# A minibinder against a Mut7-C RNAse domain-containing protein

Target sequence, from a Thermoprotei Mut7-C RNAse domain-containing protein: MARVVVDTMLGNLARWLRVLGVDVEYSRKFTDNEVLSCAYREGRAVITKDLGLHRRALKMGLKSVYIPPDVVDVAEMLVIVARELGISIRFDRGNTRCPICNTRLSMVSRAQVSTIVPPEVLNKYETFWYCPKCHKAYWQGNHWKTIIDVIERARSRLKRD

Starting binder, 63 residues: MELTPEEFEELLKSGKIEAWGYPRYLIFYNKDGEEEKEVEAYVSDDGKVFFDEKEYLEYFKKQ

A model of the two together, with the target as the first chain:
Amino acid sequence: MARVVVDTMLGNLARWLRVLGVDVEYSRKFTDNEVLSCAYREGRAVITKDLGLHRRALKMGLKSVYIPPDVVDVAEMLVIVARELGISIRFDRGNTRCPICNTRLSMVSRAQVSTIVPPEVLNKYETFWYCPKCHKAYWQGNHWKTIIDVIERARSRLKRD
Amino acid sequence: MELTPEEFEELLKSGKIEAWGYPRYLIFYNKDGEEEKEVEAYVSDDGKVFFDEKEYLEYFKKQ
Repeated sequence: MARVVVDTMLGNLARWLRVLGVDVEYSRKFTDNEVLSCAYREGRAVITKDLGLHRRALKMGLKSVYIPPDVVDVAEMLVIVARELGISIRFDRGNTRCPICNTRLSMVSRAQVSTIVPPEVLNKYETFWYCPKCHKAYWQGNHWKTIIDVIERARSRLKRD
Repeated sequence: MELTPEEFEELLKSGKIEAWGYPRYLIFYNKDGEEEKEVEAYVSDDGKVFFDEKEYLEYFKKQ
């Protein structure tokens, strides 16, 4: 699976890619040089809205995906990345990453998150994911509907040629 | 910060905020589309935002 580093303007895309299981380096504090250094040192593709950064990455022999600045819909961004890097736009419950810190998520039981998740949520849902680095739980509640809608829009667009 | 469910939903729809996980990690965007600040909060299922866990749990129990 492709590993990537994402420029500071694309934090939303970075987090969506992590949910899809992609190993994504991202910091809103990265300079352009830090993005390129990360890509070079770690063998990562660059994803950027900055044409100058894109051209610098290519000149260094790095793989780079350019997101045109007028592309603002994350579903459309996901399609561009999937076409360029061969990334699957499919949620895999056993292969997902924390959108905040990039750590692989573990699918866990109610008991494993009972100390941090409110009782009514525990009673309403069976399946949880847990990030041991951020100490955050995730579940398929109302927010999840939004995530699935974005993924399905991207998958639909990807099938069009 | 205090947000009504309607204000929170509007910020989500407009892309001015992202919300991830529990405790909820909120990411705010400025007018230029750049990430401006990050804060942890507690967000009810109906979208009300609390910065005090005790207040959140009291509200949650009334749901």

The site on the target combined a hydrophobic patch (Trp16, Val19, Pro99, Ile100), another around Val117, Pro118 and Trp139, and the basic residues Arg15, Arg28 and Lys136. All structures and binding effects here came from computation, not experiment. Each round began from the best design so far, called the reference.

## Round 1

Binder Pro23 went to Lys, Tyr25 to Arg and Asp45 to Gly. Pro23 and Asp45 had made backbone hydrogen bonds to target Lys136 and Asn142, respectively, and Tyr25 had rested on target Ile100 and Lys136. The variant scored far below the reference and had no reliable pose. Added positive charge may have clashed with the basic site.

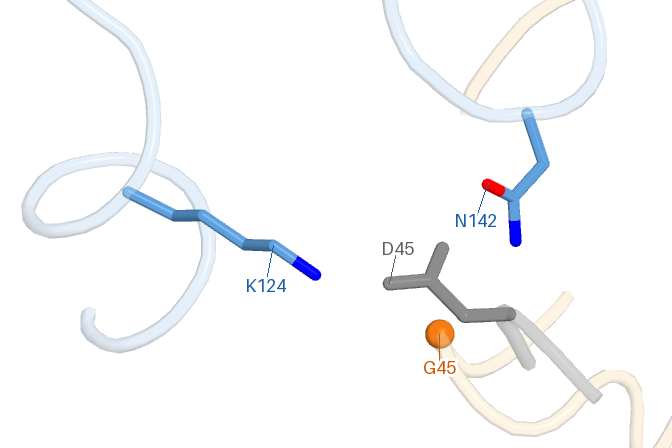
Binder Asp45 to Gly, overlaid on the earlier pose, with the old side chain gray, the new residue orange, and target Lys124 and Asn142 blue. Throughout, dashed lines are the polar contacts of just the one model drawn; the text goes by what most predictions agree on, which may be fewer bonds.

## Round 2

The binder changes were Pro23 to Arg and Tyr25 to Phe, both at residues that had contacted target Lys136. A large predicted loss followed, and the binder could not be placed with confidence. Since Phe kept the ring, replacing a rigid proline with a cation seemed the likelier cause.

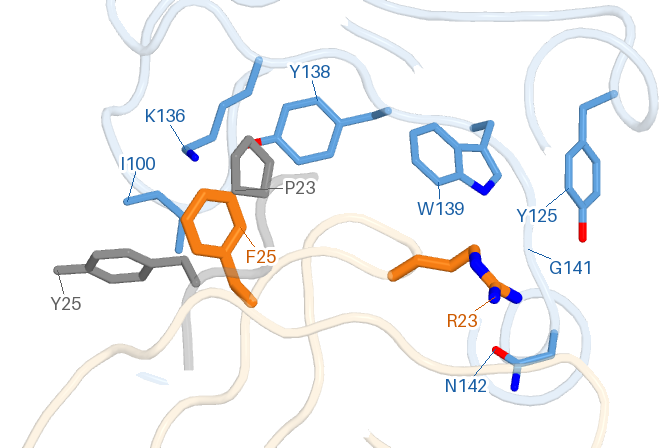
Binder Tyr25 to Phe and Pro23 to Arg, near target Ile100, Lys136 and Trp139.

## Round 3

Binder Glu18, which had touched target Asn12 and paired with Arg15, became Thr. Binder Gly21, which had grazed target Ala137 and Tyr138, became Trp. The pair was predicted to impair binding severely. No dependable pose emerged; either the missing acid or new bulk in the loop could have been responsible.

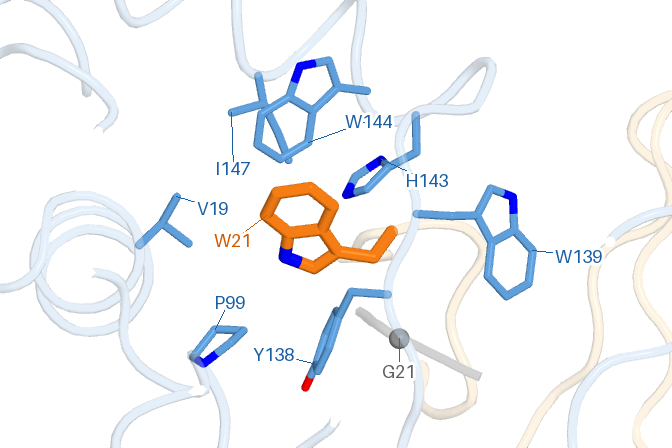
Binder Gly21 to Trp, overlaid on the earlier pose, near target Pro99, Tyr138 and His143.

## Round 4

Binder Trp20 was changed to Met and Arg24 to Thr. Trp20 had covered target Arg15, Trp16, Val19, Pro99, Ile100 and Ile147, whereas Arg24 had only brushed target Lys136 and His143. The design scored below the reference, with an uncertain pose. Met probably could not match the indole's broad hydrophobic face.

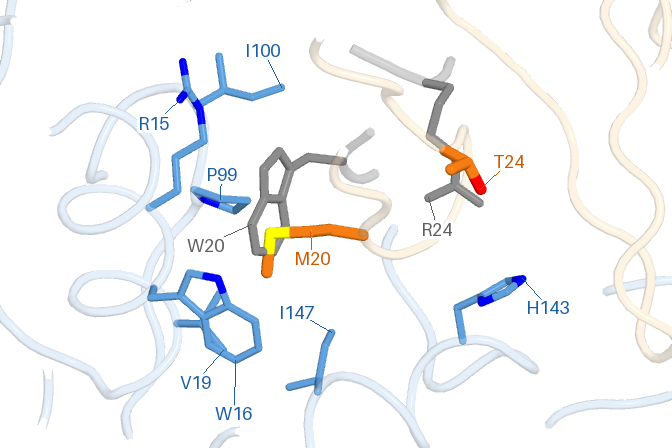
Binder Trp20 to Met and Arg24 to Thr, with target Trp16, Val19, Pro99 and His143.

## Round 5

This round took binder Ala19 to Leu and Gln63 to Leu. Ala19 had made a backbone hydrogen bond to target His143; Gln63 had no lasting contact. Binding was predicted to weaken. No pose was trustworthy, though a larger residue at 19 might have disturbed the strand carrying binder Trp20.

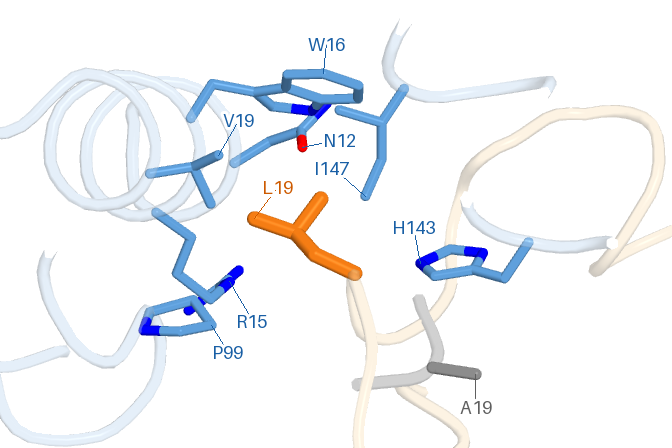
Binder Ala19 to Leu, overlaid on the earlier pose, near target Trp16, His143 and Ile147.

## Round 6

Phe60, in the binder's second helix, had leaned on target Glu120 and Val121 and was changed to Met. This was predicted to improve binding, and the variant became the reference. Met60 kept only the Glu120 contact, so the contacts did not explain the gain; a flexible chain perhaps fitted this edge more easily.

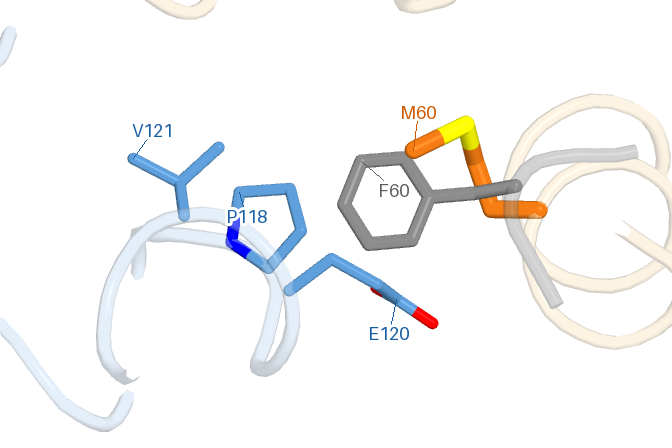
Binder Phe60 to Met, beside target Pro118, Glu120 and Val121.

## Round 7

Binder Gly33, a loop residue with no persistent target contact, became Asn. The result was a large predicted loss, with no credible pose. Glycine allows backbone angles that other residues resist, so the change may have distorted the loop bearing binder Glu35.

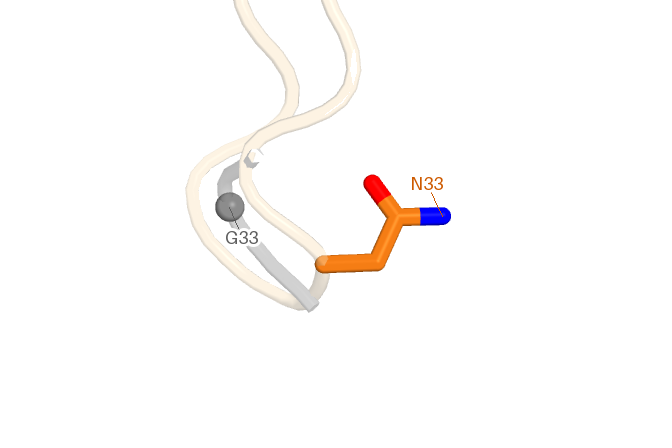
Binder Gly33 to Asn, with no target residue near enough to draw.

## Round 8

Binder Glu18 went to Tyr, Glu35 to Asp and Glu36 to Tyr. On the target, Glu18 had engaged Asn12 and Arg15, Glu35 had reached Arg15, Tyr26 and Arg28, and Glu36 had skimmed Arg28. The variant scored far below the reference, its placement unresolved. Removing or shortening these acids probably deprived the arginines of partners.

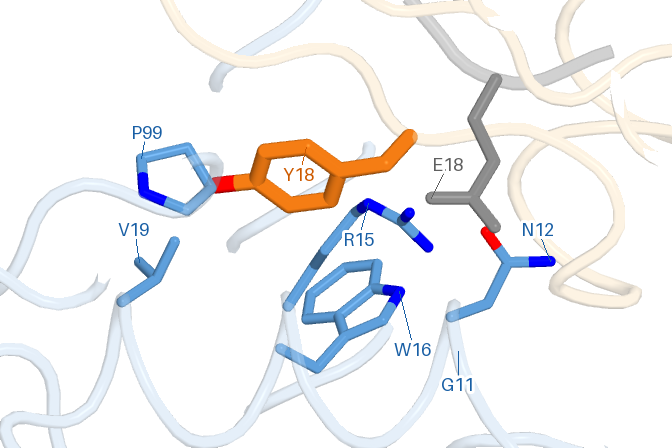
Binder Glu18 to Tyr, near target Asn12, Arg15 and Trp16.

## Round 9

The changes were binder Lys13 to Arg, in the first helix, and Arg24 to Ala, in the second strand. Neither residue had a steady target contact in the reference. Together they were predicted to strengthen binding greatly, and both were kept.

Arg13 stayed off the target, Ala24 lightly touched target Lys136, and binder Glu35 gained a salt bridge to target Arg28. Removing a cation near Lys136 may have eased repulsion, a benefit that losing binder Trp20 could have masked in round 4. Neither change was tested alone.

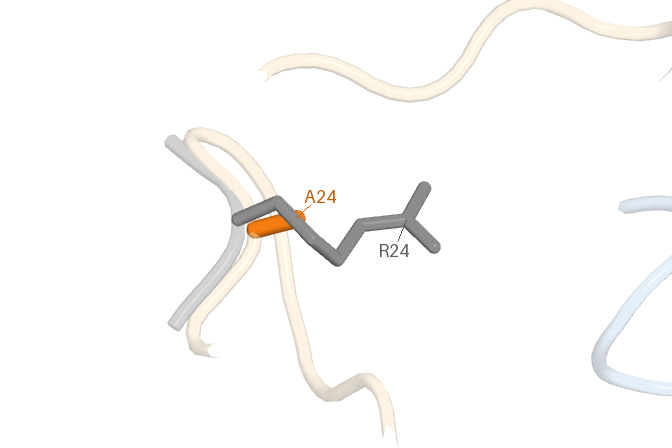
Binder Arg24 to Ala, with no target residue within drawing range.

## Round 10

Binder Lys62, near the chain's end and off the interface, was changed to Asn. The variant scored about level with the reference and was not kept. Asn62 likewise found no partner, which probably explained the indifference.

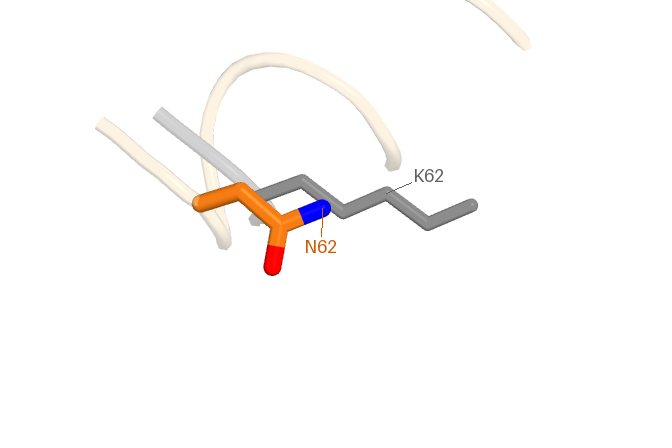
Binder Lys62 to Asn, with no target residue close enough to show.

## Round 11

Binder Tyr22 became Trp. This loop residue had lain against target Ile116, Val117, Pro118 and Trp139, its backbone hydrogen bonded to that of Ala137. The change was predicted to impair binding sharply.

Trp22 retained the Pro118, Trp139 and Ala137 contacts and bonded to the Ile116 backbone, but lost the packing against Ile116 and Val117. Binder Glu35 also parted from target Arg28, and binder Leu57 from Pro118. The indole was probably too large to seat well.

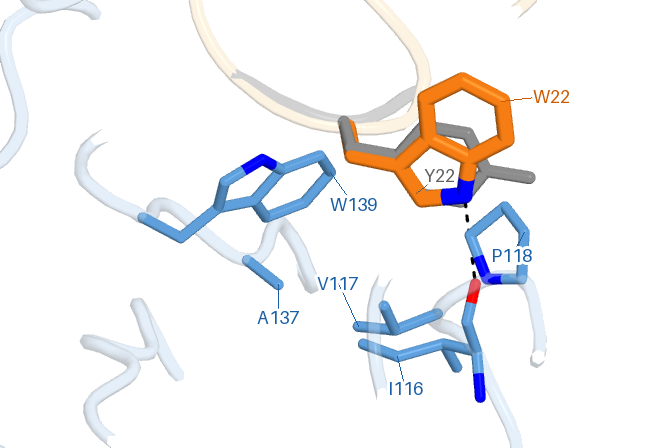
Binder Tyr22 to Trp, among target Ile116, Val117, Pro118 and Trp139.

## Round 12

Binder Glu10 went to Lys, Gly33 to Asn and Lys62 to Asn; none had consistently touched the target. The predicted loss was large. The new residues made no steady contacts either, but the binder shifted: its Tyr29 and Glu35 released target Arg15, which paired with binder Glu36, and its Phe8 left target His143. Rounds 7 and 10 pointed to Asn33, though Lys10 may have contributed.

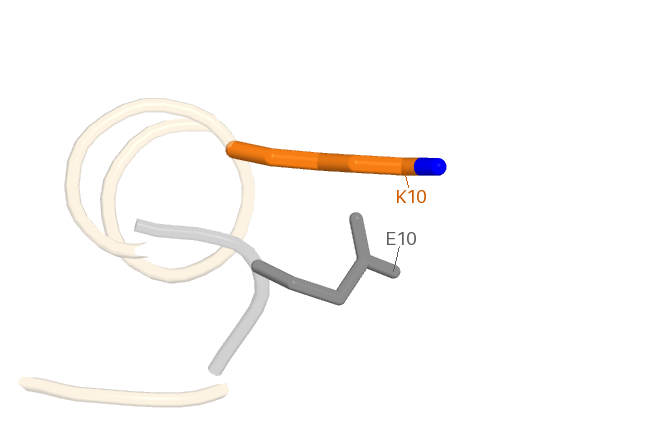
Binder Glu10 to Lys, with no target residue near enough to appear.

## Round 13

Binder Glu18, the partner of target Asn12 and Arg15, was changed to Trp. The design scored below the reference. In a shifted pose, Trp18 lay on target Arg15, Trp16, Val19 and Pro99, and the binder's first helix reached target Thr146 and Asp149. Binder Trp20, Tyr25 and Glu38 lost their respective interactions with target Arg15, Ile100 and Arg28. The new ring apparently gave up a salt bridge to compete for a patch Trp20 already filled.

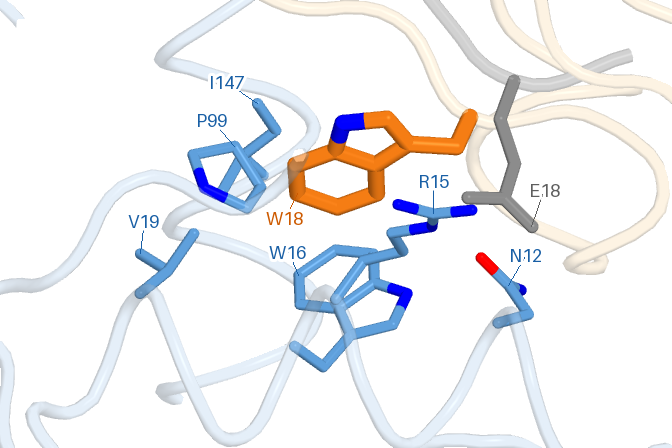
Binder Glu18 to Trp, with target Arg15, Trp16, Val19 and Pro99.

## Round 14

Binder Met60, which had rested against target Glu120, became Gln. Predicted binding was essentially unchanged, and Met stayed. Gln60 only brushed target Glu120 and Val121, suggesting that close hydrophobic packing mattered little here.

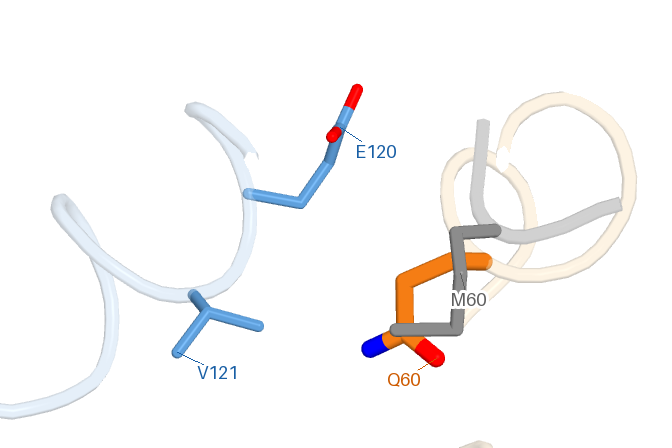
Binder Met60 to Gln, beside target Glu120 and Val121.

## Round 15

In the binder's third strand, Glu38 was changed to Asp; it had lain along target Arg28 and formed a salt bridge with it. The two designs scored about alike, so the reference stood. Asp38 lost the packing but kept the bridge, implying that charge counted for more than length.

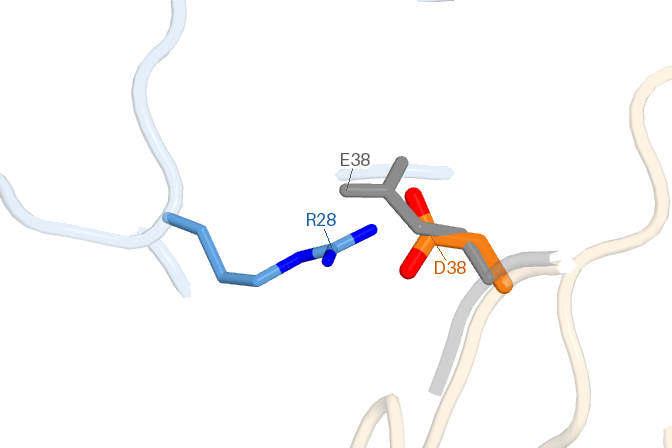
Binder Glu38 to Asp, facing target Arg28.

## Round 16

Binder Tyr22 went to His, Glu40 to Asp and Asp45 to Glu. On the target, Tyr22 had occupied the patch around Pro118, Glu40 had paired with Lys136, and Asp45 had paired with Lys124 and made a backbone hydrogen bond to Asn142. The combination gave a predicted gain and became the reference.

His22 held target Val117, Pro118, Trp139 and Ala137 and bonded to the Ile116 backbone. Both acids kept their partners, and Glu45 added packing on target Val121 and Tyr125 and hydrogen bonds to Tyr125 and Trp139. Binder Leu57 left Pro118. The longer reach of Glu45 was a plausible source of the gain, but no change was isolated.

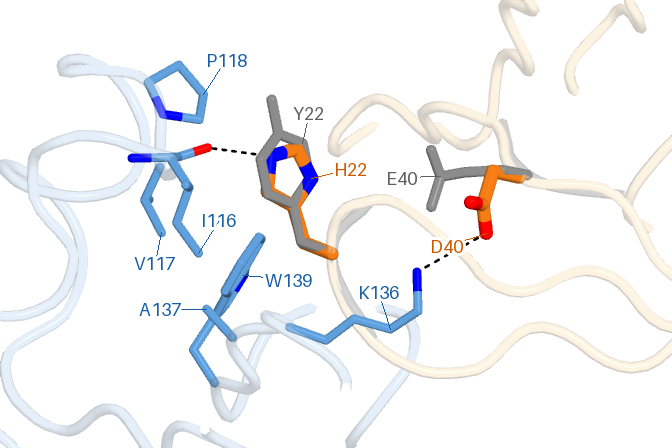
Binder Tyr22 to His and Glu40 to Asp, with target Ile116, Val117, Lys136 and Trp139.

## Round 17

Binder Glu18, still contacting target Asn12 and Arg15, became Tyr, and binder Met60, against target Glu120, became Asn. Binding was predicted to weaken greatly, and no convincing pose remained. Given the tolerance for Gln at 60, losing the acid at 18 was the stronger suspect.

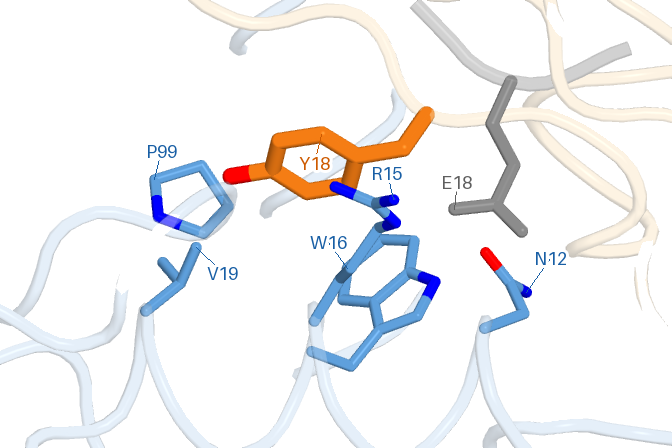
Binder Glu18 to Tyr, alongside target Asn12, Arg15 and Val19.

## Round 18

Binder Leu12 was changed to Ile and Pro23 to Leu. Leu12 had grazed target His143, and Pro23 had made its backbone hydrogen bond to target Lys136. The variant scored far below the reference.

The pose moved, leaving Ile12 without steady contact and Leu23 only skimming target Ile116, Lys136 and Trp139. Binder His22 lost its hold on target Ile116 and Val117, and binder Trp20 left target Ile100. Proline had probably kept this loop in shape.

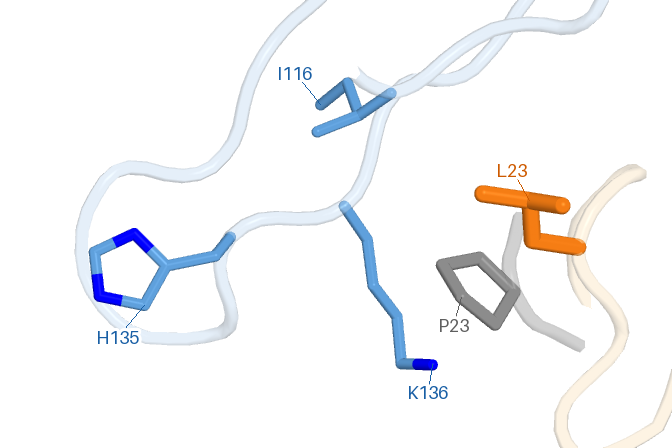
Binder Pro23 to Leu, near target Ile116, His135 and Lys136.

## The best design

The round 16 design was best overall and scored far above the start, with a confidently predicted interface. It carried Lys13 to Arg, Tyr22 to His, Arg24 to Ala, Glu40 to Asp, Asp45 to Glu and Phe60 to Met.

Final binder: MELTPEEFEELLRSGKIEAWGHPAYLIFYNKDGEEEKEVDAYVSEDGKVFFDEKEYLEYMKKQ

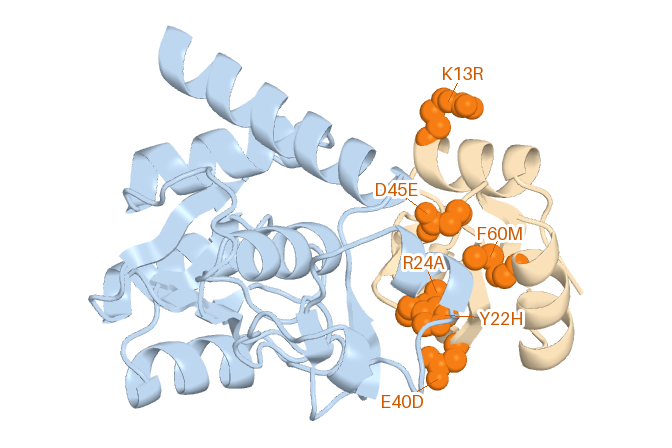
The final complex, with the target pale blue, the binder pale orange and side chains differing from the start as orange spheres.

## What the target wanted

The predictions favored an aromatic center bordered by acids. Binder Trp20 covered the patch around target Trp16, and binder Tyr25 lay on target Ile100 and Lys136. Binder position 22 suited a single ring, His or Tyr, against target Val117, Pro118 and Trp139.

Around these, the predictions favored binder Glu18 and Glu35 facing target Arg15, either acid at 38 for target Arg28, and an acid at 40 for target Lys136. Glu at 45, reaching target Lys124, Tyr125 and Trp139, and a small neutral residue at 24 belonged to favored combinations. At 60, flexible Met or Gln was preferred to Phe.

The binder changes to avoid were Trp at 22, replacing Glu18, and Asn in place of Gly33, even though that glycine made no steady contact. Replacing Pro23 or Trp20, or adding cations near target Lys136, also looked unfavorable, though only combined changes tested these.